Redesigning an antibody Fv against a DUF2835 protein

An aspartate, flanked by a threonine and a serine, sat in a loop at the site this antibody faced, with a tyrosine-bearing helix to one side and short strands to the other. The target was a DUF2835 domain-containing protein from a Halieaceae bacterium, possibly just one domain of it. Every structure and binding effect described here was computed rather than measured.

Target sequence: MAHSIFSISLTTRQILPFYEGSKHRIVVKTERGTTISLPWSVLQPYVTDSGLTGSFVITYDAAGKWKEMRKL

Starting Fv: VH: EVQLVESGGGLVQPGRSLRLSCAASGFTYRTLFMHWVRQAPGKGLEWVSGILLKSGITGYADSVKGRFTISRDNAKNSLYLQMNSLRAEDTALYYCAKSGVFDDSDNSYRRVWGQGTMVTVSS VL: DIQMTQSPSSVSASVGDRVTITCRATQGISSNLAWYQQKPGKAPKLLIYAASKLQSGVPSRFSGSGSGTDFTLTISSLQPEDFATYYCQQSYNYPYTFGGGTKVEIK

Co-folded model of the target and the binder:
């Protein structure tokens, strides 16, 4: 089963466009150097009053489809 | 100028319930979170509960999980804390706070606190 | 839960002294740390957010540093109005725990 790991650090100001709805997707860079486009909705639950900071693992099913995301 | 005013505190017996309210006035900036923080007499600060406004996701300190419920009424610009099964260790001054800064020119509103409402749980 | 260990618990200092307060997290919190000042009978006042960023209206004698697990609040030259209790708070993960506090007293 394949996985991708990425880290992200955004301030509250940087998340403002997502909060206001003018942006809906974010591009992140994995530890292997590839890029992934994510819907903001998968990250929104992890927003804090200091912004969004953390490392995340995405796992894929056998068809390569997004299965789940978990904060490390 | 933003003001948060807590109310609903008082003296109650253990095992009883109490509902705290927090009314916001002055303005509604793009607030990310609203929180309850408490301070027992002579003790430090303890985060109690928070709510993320857009998602509605709530969080609770382990000491209150299952007994307290945070909620918000956007129409009334108010935050609530329903406190059930109260214990002596819940005795504290309860502060309401809001967090969020989306306006560079006015980061004085980044974190705003009320004056607190006192809850005493005693036989 | 992330625990915040704050030290010292109290310090006696004179006006003009340099005061350093530390806060240590039980796991990495990146820069998700705030410092608060609280005077008796008053709500806490934010001094530093994002570990090192000075809140609007806070004197430049206050500074914050650190990332990961170890954080420091420094008052470069203590003033009479700085005698208070100081708290750190992490906002990396719920519950957003506070340090135990540091009381700064006049010597």
């Amino acid at each position: 089963m394949a996985h991708s790991i990425f880290s992200i650090s955004l301030t509250t100001r940087q998340i403002l466009p997502f909060y206001e709805g003018s942006k809906h997707r974010i591009v992140v860079k994995t530890e292997r150097g590839t890029t992934i486009s994510l819907p903001w909705s998968v990250l929104q639950p992890y927003v804090t009053d200091s912004g969004l900071t953390g490392s995340f693992v995405i796992t894929y099913d056998a068809a390569g489809k997004w299965k789940e995301m978990r904060k490390l | 100028e933003v003001q948060l005013v807590e109310s609903g505190g008082g003296l109650v017996q253990p095992g009883r319930s109490l509902r705290l309210s927090c009314a916001a006035s002055g303005f509604t900036y793009r607030t990310l979170f609203m929180h309850w923080v408490r301070q027992a007499p002579g003790k430090g600060l303890e985060w109690v509960s928070g709510i993320l406004l857009k998602s509605g996701i709530t969080g609770y300190a382990d000491s209150v999980k299952g007994r307290f419920t945070i909620s918000r009424d956007n129409a009334k610009n108010s935050l609530y804390l329903q406190m059930n099964s109260l214990r002596a260790e819940d005795t504290a001054l309860y502060y309401c706070a809001k967090s969020g800064v989306f306006d560079d020119s006015d980061n004085s509103y980044r974190r705003v606190w009320g004056q607190g409402t006192m809850v005493t749980v005693s036989s | 839960d992330i625990q915040m260990t704050q030290s010292p618990s109290s310090v006696s200092a004179s006006v003009g002294d340099r005061v350093t307060i530390t806060c240590r997290a039980t796991q990495g919190i990146s820069s998700n740390l705030a410092w608060y000042q609280q005077k008796p009978g008053k709500a806490p006042k934010l001094l530093i957010y994002a570990a090192s960023k000075l809140q609007s209206g806070v004197p430049s004698r206050f500074s914050g540093s650190g990332s990961g697990t170890d954080f420091t609040l420094t008052i470069s030259s203590l003033q009479p109005e700085d005698f208070a209790t100081y708290y750190c708070q992490q906002s990396y993960n719920y519950p957003y725990t506070f340090g135990g506090g540091t009381k700064v007293e006049i010597k």

Residues are numbered sequentially along each chain, not by an antibody convention. The starting Fv served as the first running best.

1. The first candidate was heavy-chain V101Q, in CDR-H3, where the valine made a backbone hydrogen bond to target Thr12. Introduced into the binder, it gave a predicted affinity that was about the same, and it was not kept. Glutamine made the same bond, while heavy-chain Leu32 traded target Thr12 for Asp49 and heavy-chain Phe102 picked up target Ile15. A bond made through the main chain probably cared little about the side chain.

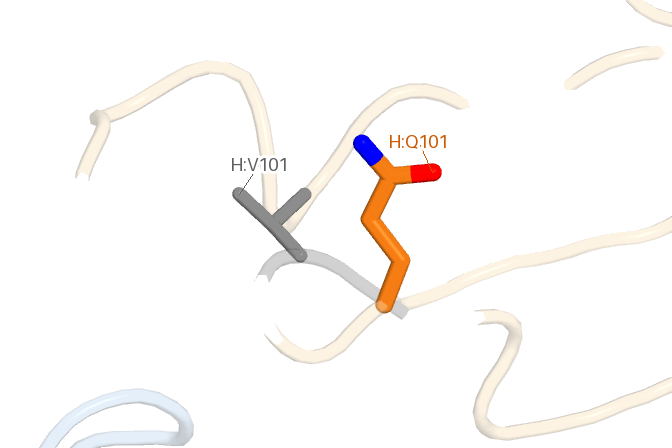
Heavy-chain V101Q, with no target residue near enough to draw; close-ups show old side chains in gray, new ones in orange and target residues in blue. The close-ups each come from a single predicted structure, whose polar contacts are dashed; the text follows the consensus of the predictions, so the two can differ.

2. This candidate combined heavy-chain R111Y with light-chain N32L+P95Q. Arg111 in CDR-H3 formed a salt bridge with target Asp49, Asn32 in CDR-L1 lay against target Ser50, and Pro95 in CDR-L3 had no consistent contact. For this variant the predicted affinity improved, and it became the running best. Tyr111 packed against Asp49, Leu32 spanned Ser50 and Thr53, and Gln95 stayed off the target. Light-chain Tyr96 gained packing and a hydrogen bond to the backbone at Asp49, while heavy-chain Ser55 eased away from target Gln44. Closer packing around the loop may have outweighed the lost charge pair, though no single replacement could be credited.

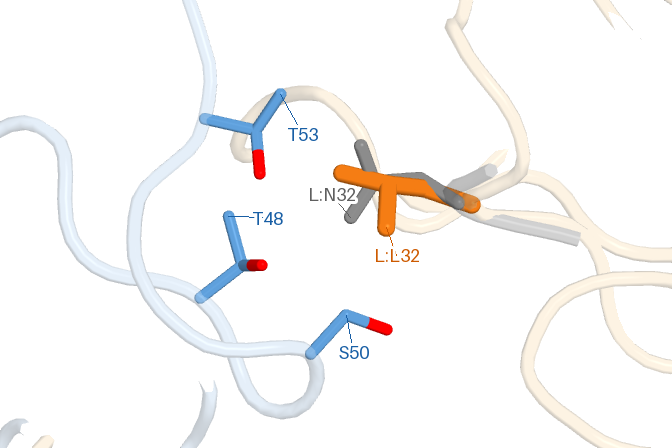
Light-chain N32L beside target Thr48, Ser50 and Thr53.

3. Light-chain L32Y replaced the leucine now resting on target Ser50 and Thr53. Predicted binding worsened sharply, and the leucine stayed. The complex could not be modelled with confidence, leaving no new contacts to read. Since both asparagine and leucine had fitted here, the ring was plausibly too large for the space.

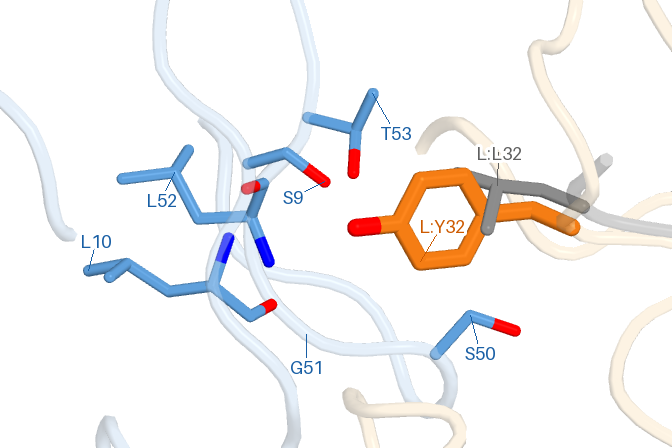
Light-chain L32Y, overlaid on the earlier pose, with target Ser9, Leu10 and Ser50 through Thr53.

4. Light-chain Y92Q changed a CDR-L3 tyrosine that packed against target Lys71 and made a backbone hydrogen bond to it. It amounted to a downgrade in predicted binding and was dropped. No reliable pose emerged. An aromatic face makes a good seat for a lysine side chain, which glutamine presumably could not supply.

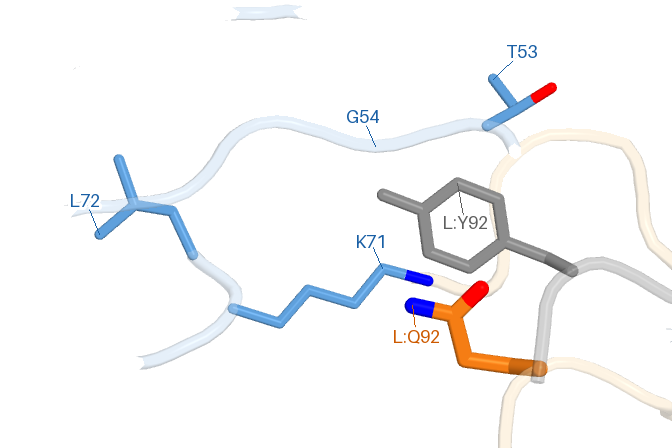
Light-chain Y92Q near target Thr53, Gly54, Lys71 and Leu72.

5. Next came heavy-chain F33Y+L53F with light-chain L32A. Phe33 in CDR-H1 covered target Val47, Thr48 and Asp49, Leu53 in CDR-H2 grazed target Tyr19, and Leu32 sat on target Ser50 and Thr53. Together they gave a predicted affinity that was severely compromised, and none was kept. The placement of the Fv became uncertain. An added hydroxyl may have crowded the loop, or alanine left a gap, but the effects could not be separated.

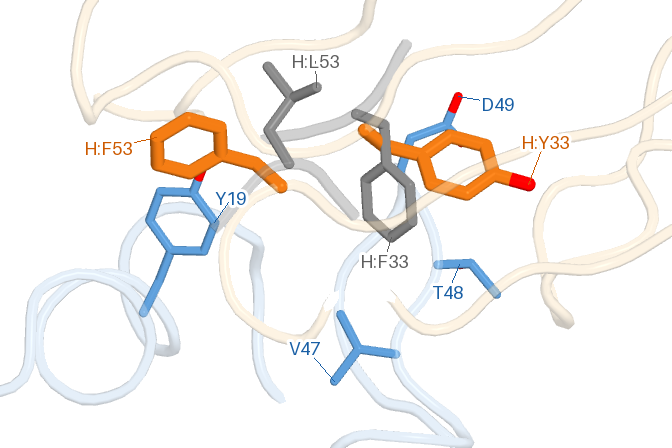
Heavy-chain F33Y+L53F, overlaid on the earlier pose, with target Tyr19, Val47, Thr48 and Asp49.

6. Heavy-chain T31D+Y111W was paired with light-chain S30E. Thr31 in CDR-H1 and Ser30 in CDR-L1 only brushed target Tyr19 and Thr53, respectively, while Tyr111 packed on target Asp49. For this variant the computed affinity declined steeply, and the running best stood. There was no dependable model to inspect. New negative charge near a surface carrying Glu20 and Asp49 was one suspect, and the bulk of tryptophan another.

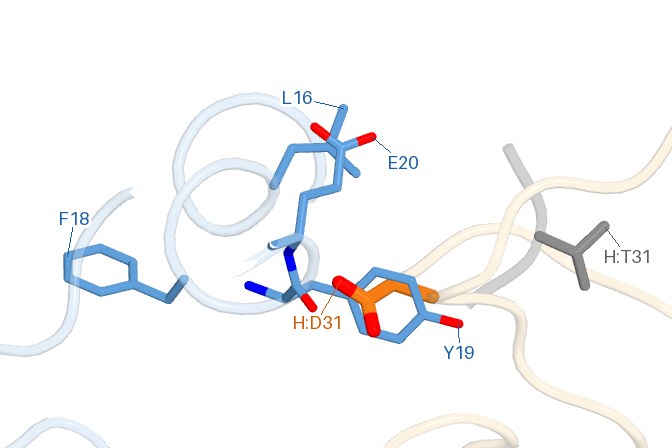
Heavy-chain T31D, overlaid on the earlier pose, with target Leu16, Phe18, Tyr19 and Glu20.

7. Light-chain Y92E put an acid in place of the tyrosine lying against target Lys71. Predicted binding became much worse, and the replacement was discarded. Glutamate might have paired with the lysine, but no trustworthy pose formed. As with glutamine, losing the ring seemed the likely cost, and a complementary charge did not make up for it.

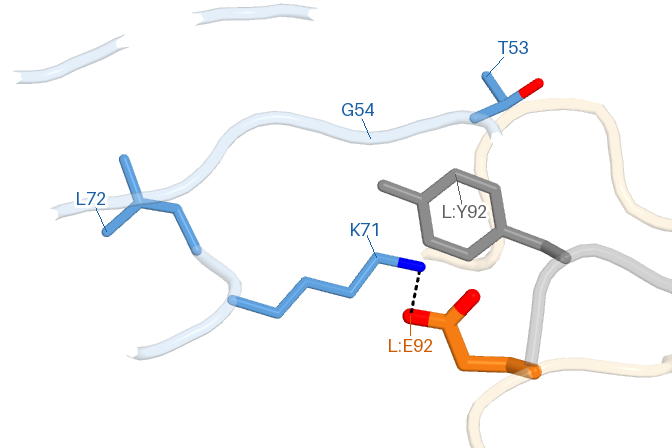
Light-chain Y92E near target Thr53, Gly54, Lys71 and Leu72.

8. Heavy-chain G100P altered a CDR-H3 glycine at the fringe of target Thr12. It was roughly neutral for predicted binding and was not carried forward. Proline had no lasting target contact, and the Fv adopted a different pose. The similar result therefore did not show that the original arrangement could accept a stiffer backbone.

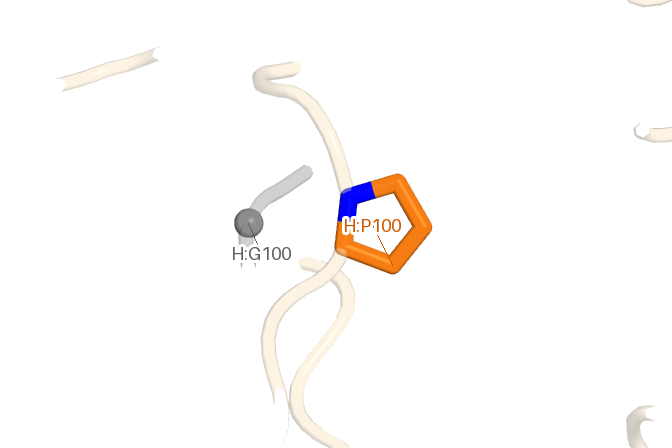
Heavy-chain G100P, with the old binder overlaid on the new pose and no target residue near enough to draw.

9. Heavy-chain H35Y+S99K+Y111A changed residues converging on target Asp49: His35 in CDR-H1 and Ser99 in CDR-H3 hydrogen-bonded to it, and Tyr111 packed against it. Introduced into the binder, the set gave a far weaker predicted affinity and was rejected. The pose was unresolved. Lysine offered a countercharge, but reshaping so much at once probably dismantled the pocket around the aspartate.

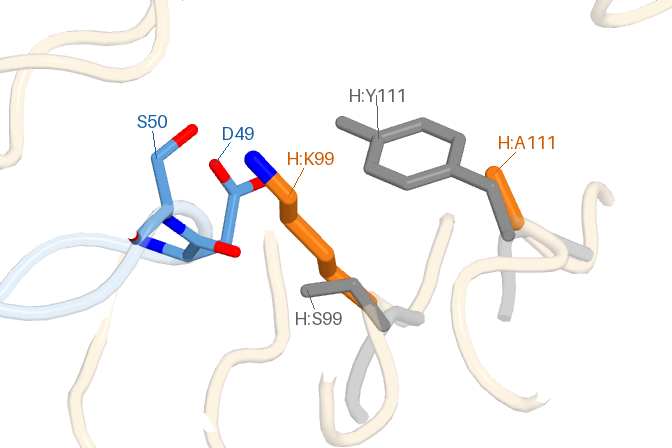
Heavy-chain S99K+Y111A, overlaid on the earlier pose, with target Asp49 and Ser50.

10. This candidate joined heavy-chain D103Y to light-chain L32F+S91P. Asp103 in CDR-H3 skimmed target Arg13, Leu32 lay on target Ser50 and Thr53, and Ser91 in CDR-L3 made a backbone hydrogen bond to target Thr48 and also bonded to Ser50. For this variant the predicted affinity fell heavily, and it was set aside. No convincing complex formed. Proline lacks both a hydroxyl and a backbone NH, and phenylalanine recalled the earlier ring at position 32, although neither was tested alone.

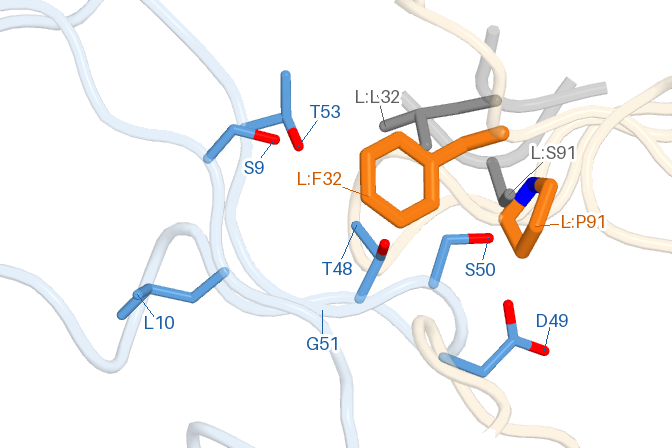
Light-chain L32F+S91P, overlaid on the earlier pose, with target Ser9, Leu10, Thr48 through Gly51 and Thr53.

11. Heavy-chain F33Y+K54V came with light-chain Y96L. Phe33 covered target Val47 through Asp49, and Lys54 in CDR-H2 packed on target Tyr19, with backbone-mediated hydrogen bonds to it and Glu20. Tyr96 in CDR-L3 lay on target Thr48 and Asp49 and bonded to the latter's backbone. Predicted binding worsened greatly, and nothing was retained. The docking was uncertain, perhaps because contacts with both helix and loop were disturbed. F33Y had now appeared in two poor candidates, but never by itself.

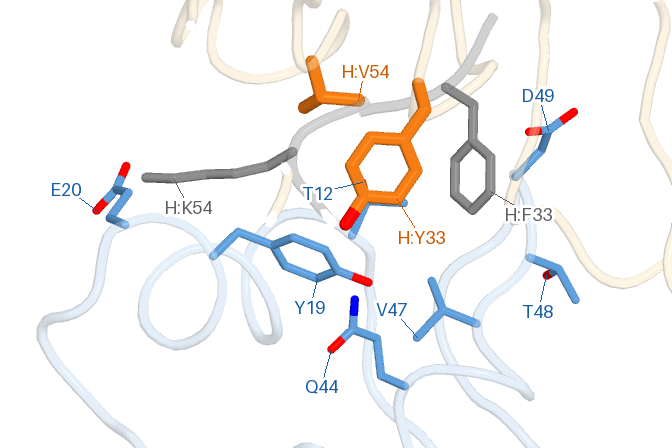
Heavy-chain F33Y+K54V with target Thr12, Tyr19, Glu20, Gln44, Val47, Thr48 and Asp49.

12. Light-chain Y92I offered an aliphatic side chain where the tyrosine met target Lys71. It was a large downgrade to predicted binding, so tyrosine remained. Again no pose could be trusted. With an amide, an acid and a branched hydrocarbon all faring worse, the position appeared to need the tyrosine's shape, and perhaps its hydroxyl, beyond simple hydrophobicity.

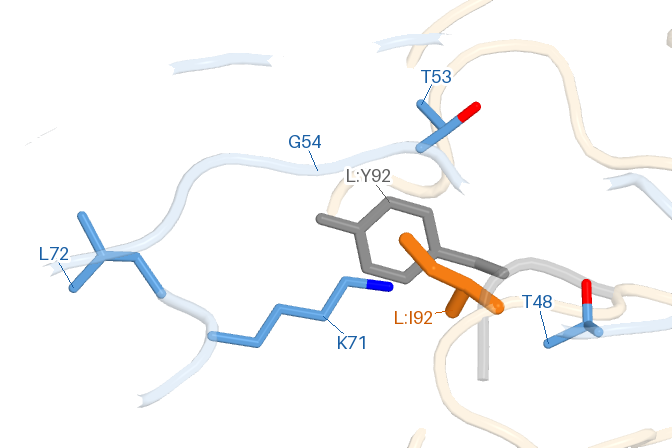
Light-chain Y92I, overlaid on the earlier pose, with target Thr48, Thr53, Gly54, Lys71 and Leu72.

13. Heavy-chain R30F+T31Q+L53I changed the edge facing the helix. Arg30 in CDR-H1 formed a salt bridge with target Glu20, while Thr31 and Leu53 lightly touched target Tyr19. These replacements gave a predicted affinity that was essentially conserved, and the running best was unchanged. Phe30 packed on target Leu16, Gln31 and Ile53 made no regular contact, and light-chain Tyr92 also reached target Thr53. The new packing may have offset the lost salt bridge, or the bridge may have contributed little.

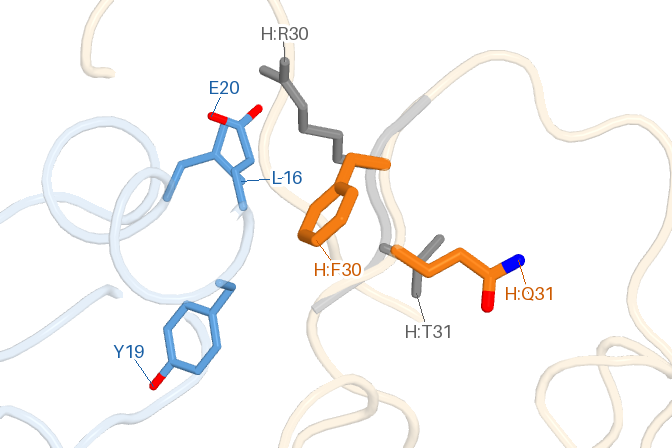
Heavy-chain R30F+T31Q with target Leu16, Tyr19 and Glu20.

14. Heavy-chain L52N replaced a CDR-H2 leucine that by now packed on target Tyr19. For this variant the predicted affinity improved, making it the running best. Asn52 hydrogen-bonded to Tyr19, and heavy-chain Val101 recovered its backbone bond to target Thr12. Heavy-chain Arg30 lost its salt bridge to Glu20, and heavy-chain Leu32 its packing on Thr12. Tyrosine has a polar tip as well as a ring, and with other residues already packing on it, a polar partner probably served better than another hydrocarbon.

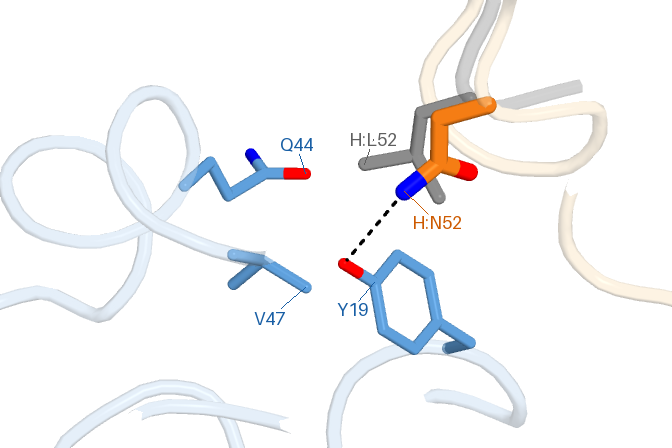
Heavy-chain L52N with target Tyr19, Gln44 and Val47.

15. Light-chain S91H enlarged the serine that hydrogen-bonded to target Thr48 and Ser50. Predicted binding improved, and this candidate became the running best. His91 made backbone hydrogen bonds with Thr48 and Ser50 and also bonded to Asp49. Heavy-chain Ser108 gained a bond to the backbone of Asp49, while heavy-chain His35 gave up its bond to that residue. The imidazole likely had the reach and polarity to engage the aspartate while the hold on its neighbours was maintained.

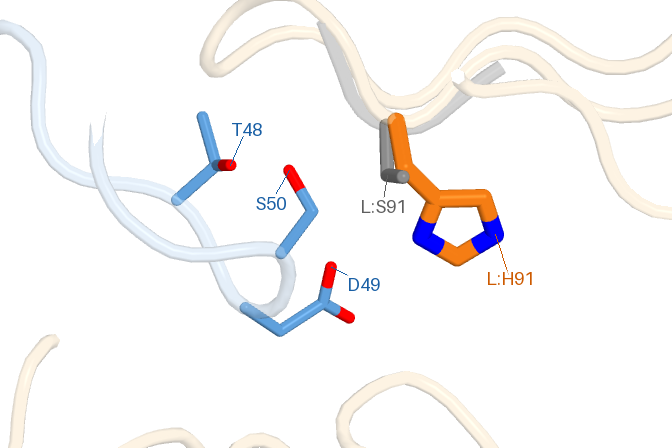
Light-chain S91H with target Thr48, Asp49 and Ser50.

16. Heavy-chain S55G removed a CDR-H2 side chain that made only glancing contact with target Gln44. It was a major downgrade to predicted binding and was not adopted. The complex had no well-defined pose. So slight a contact did not explain the result, though glycine may have loosened the loop carrying heavy-chain Asn52 and Lys54.

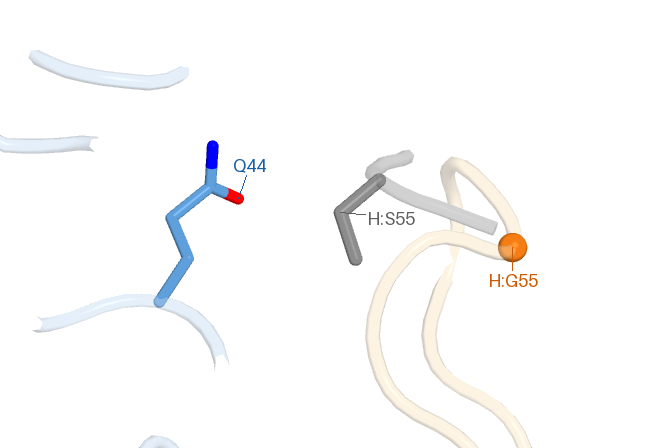
Heavy-chain S55G, overlaid on the earlier pose, with target Gln44.

17. Heavy-chain D104Y replaced a CDR-H3 aspartate lying just within reach of target Arg13. Introduced into the binder, it gave a predicted affinity that was badly compromised, and the aspartate stayed. Tyr104 found no stable partner, and heavy-chain Phe102 lost its packing on target Thr12, Ile15 and Leu16. Heavy-chain Arg30 and His35 regained their bonds to Glu20 and Asp49, evidently without compensating. The aspartate may have helped shape CDR-H3 so that Phe102 could meet the helix.

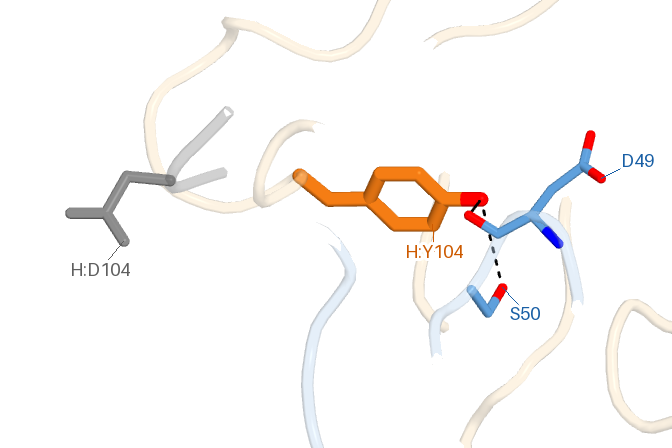
Heavy-chain D104Y, with the old binder overlaid on the new pose, near target Asp49 and Ser50.

The best design overall was candidate 15, carrying heavy-chain L52N+R111Y and light-chain N32L+S91H+P95Q. Its predicted binding was far better than that of the starting Fv, although the modelled interface was only moderately confident.

Final Fv: VH: EVQLVESGGGLVQPGRSLRLSCAASGFTYRTLFMHWVRQAPGKGLEWVSGINLKSGITGYADSVKGRFTISRDNAKNSLYLQMNSLRAEDTALYYCAKSGVFDDSDNSYRYVWGQGTMVTVSS VL: DIQMTQSPSSVSASVGDRVTITCRATQGISSLLAWYQQKPGKAPKLLIYAASKLQSGVPSRFSGSGSGTDFTLTISSLQPEDFATYYCQQHYNYQYTFGGGTKVEIK

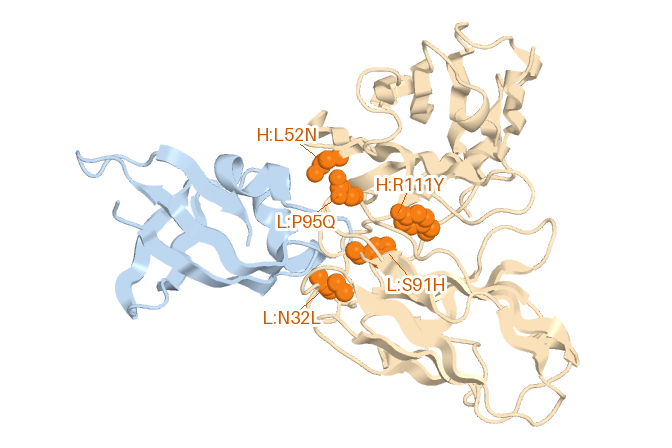
The final complex, with the target in pale blue, the binder in pale orange and side chains that differ from the start as orange spheres.

The predictions favored surrounding the target's Thr48–Ser50 loop with hydrogen-bonding groups backed by aromatic rings. Light-chain His91 and Tyr96 and heavy-chain Ser99 and Ser108 supplied the bonds, while heavy-chain Phe33 and Tyr109 packed alongside, and Asp49 did not need a salt bridge. On the helix, they favored heavy-chain Phe102 across target Thr12, Ile15, Leu16 and Tyr19, with a small amide at heavy-chain 52 bonding to that tyrosine and heavy-chain Leu32 and Lys54 packing on it. Toward the strands, they favored tyrosine at light-chain 92 against target Lys71 and a medium-sized side chain such as leucine at light-chain 32. They argued against a ring at light-chain 32, giving up the ring at light-chain 92, and changing several of the aspartate's partners at once. They also disfavored glycine at heavy-chain 55 and tyrosine at heavy-chain 104, where the original residues hardly touched the target yet appeared to support the loops that did.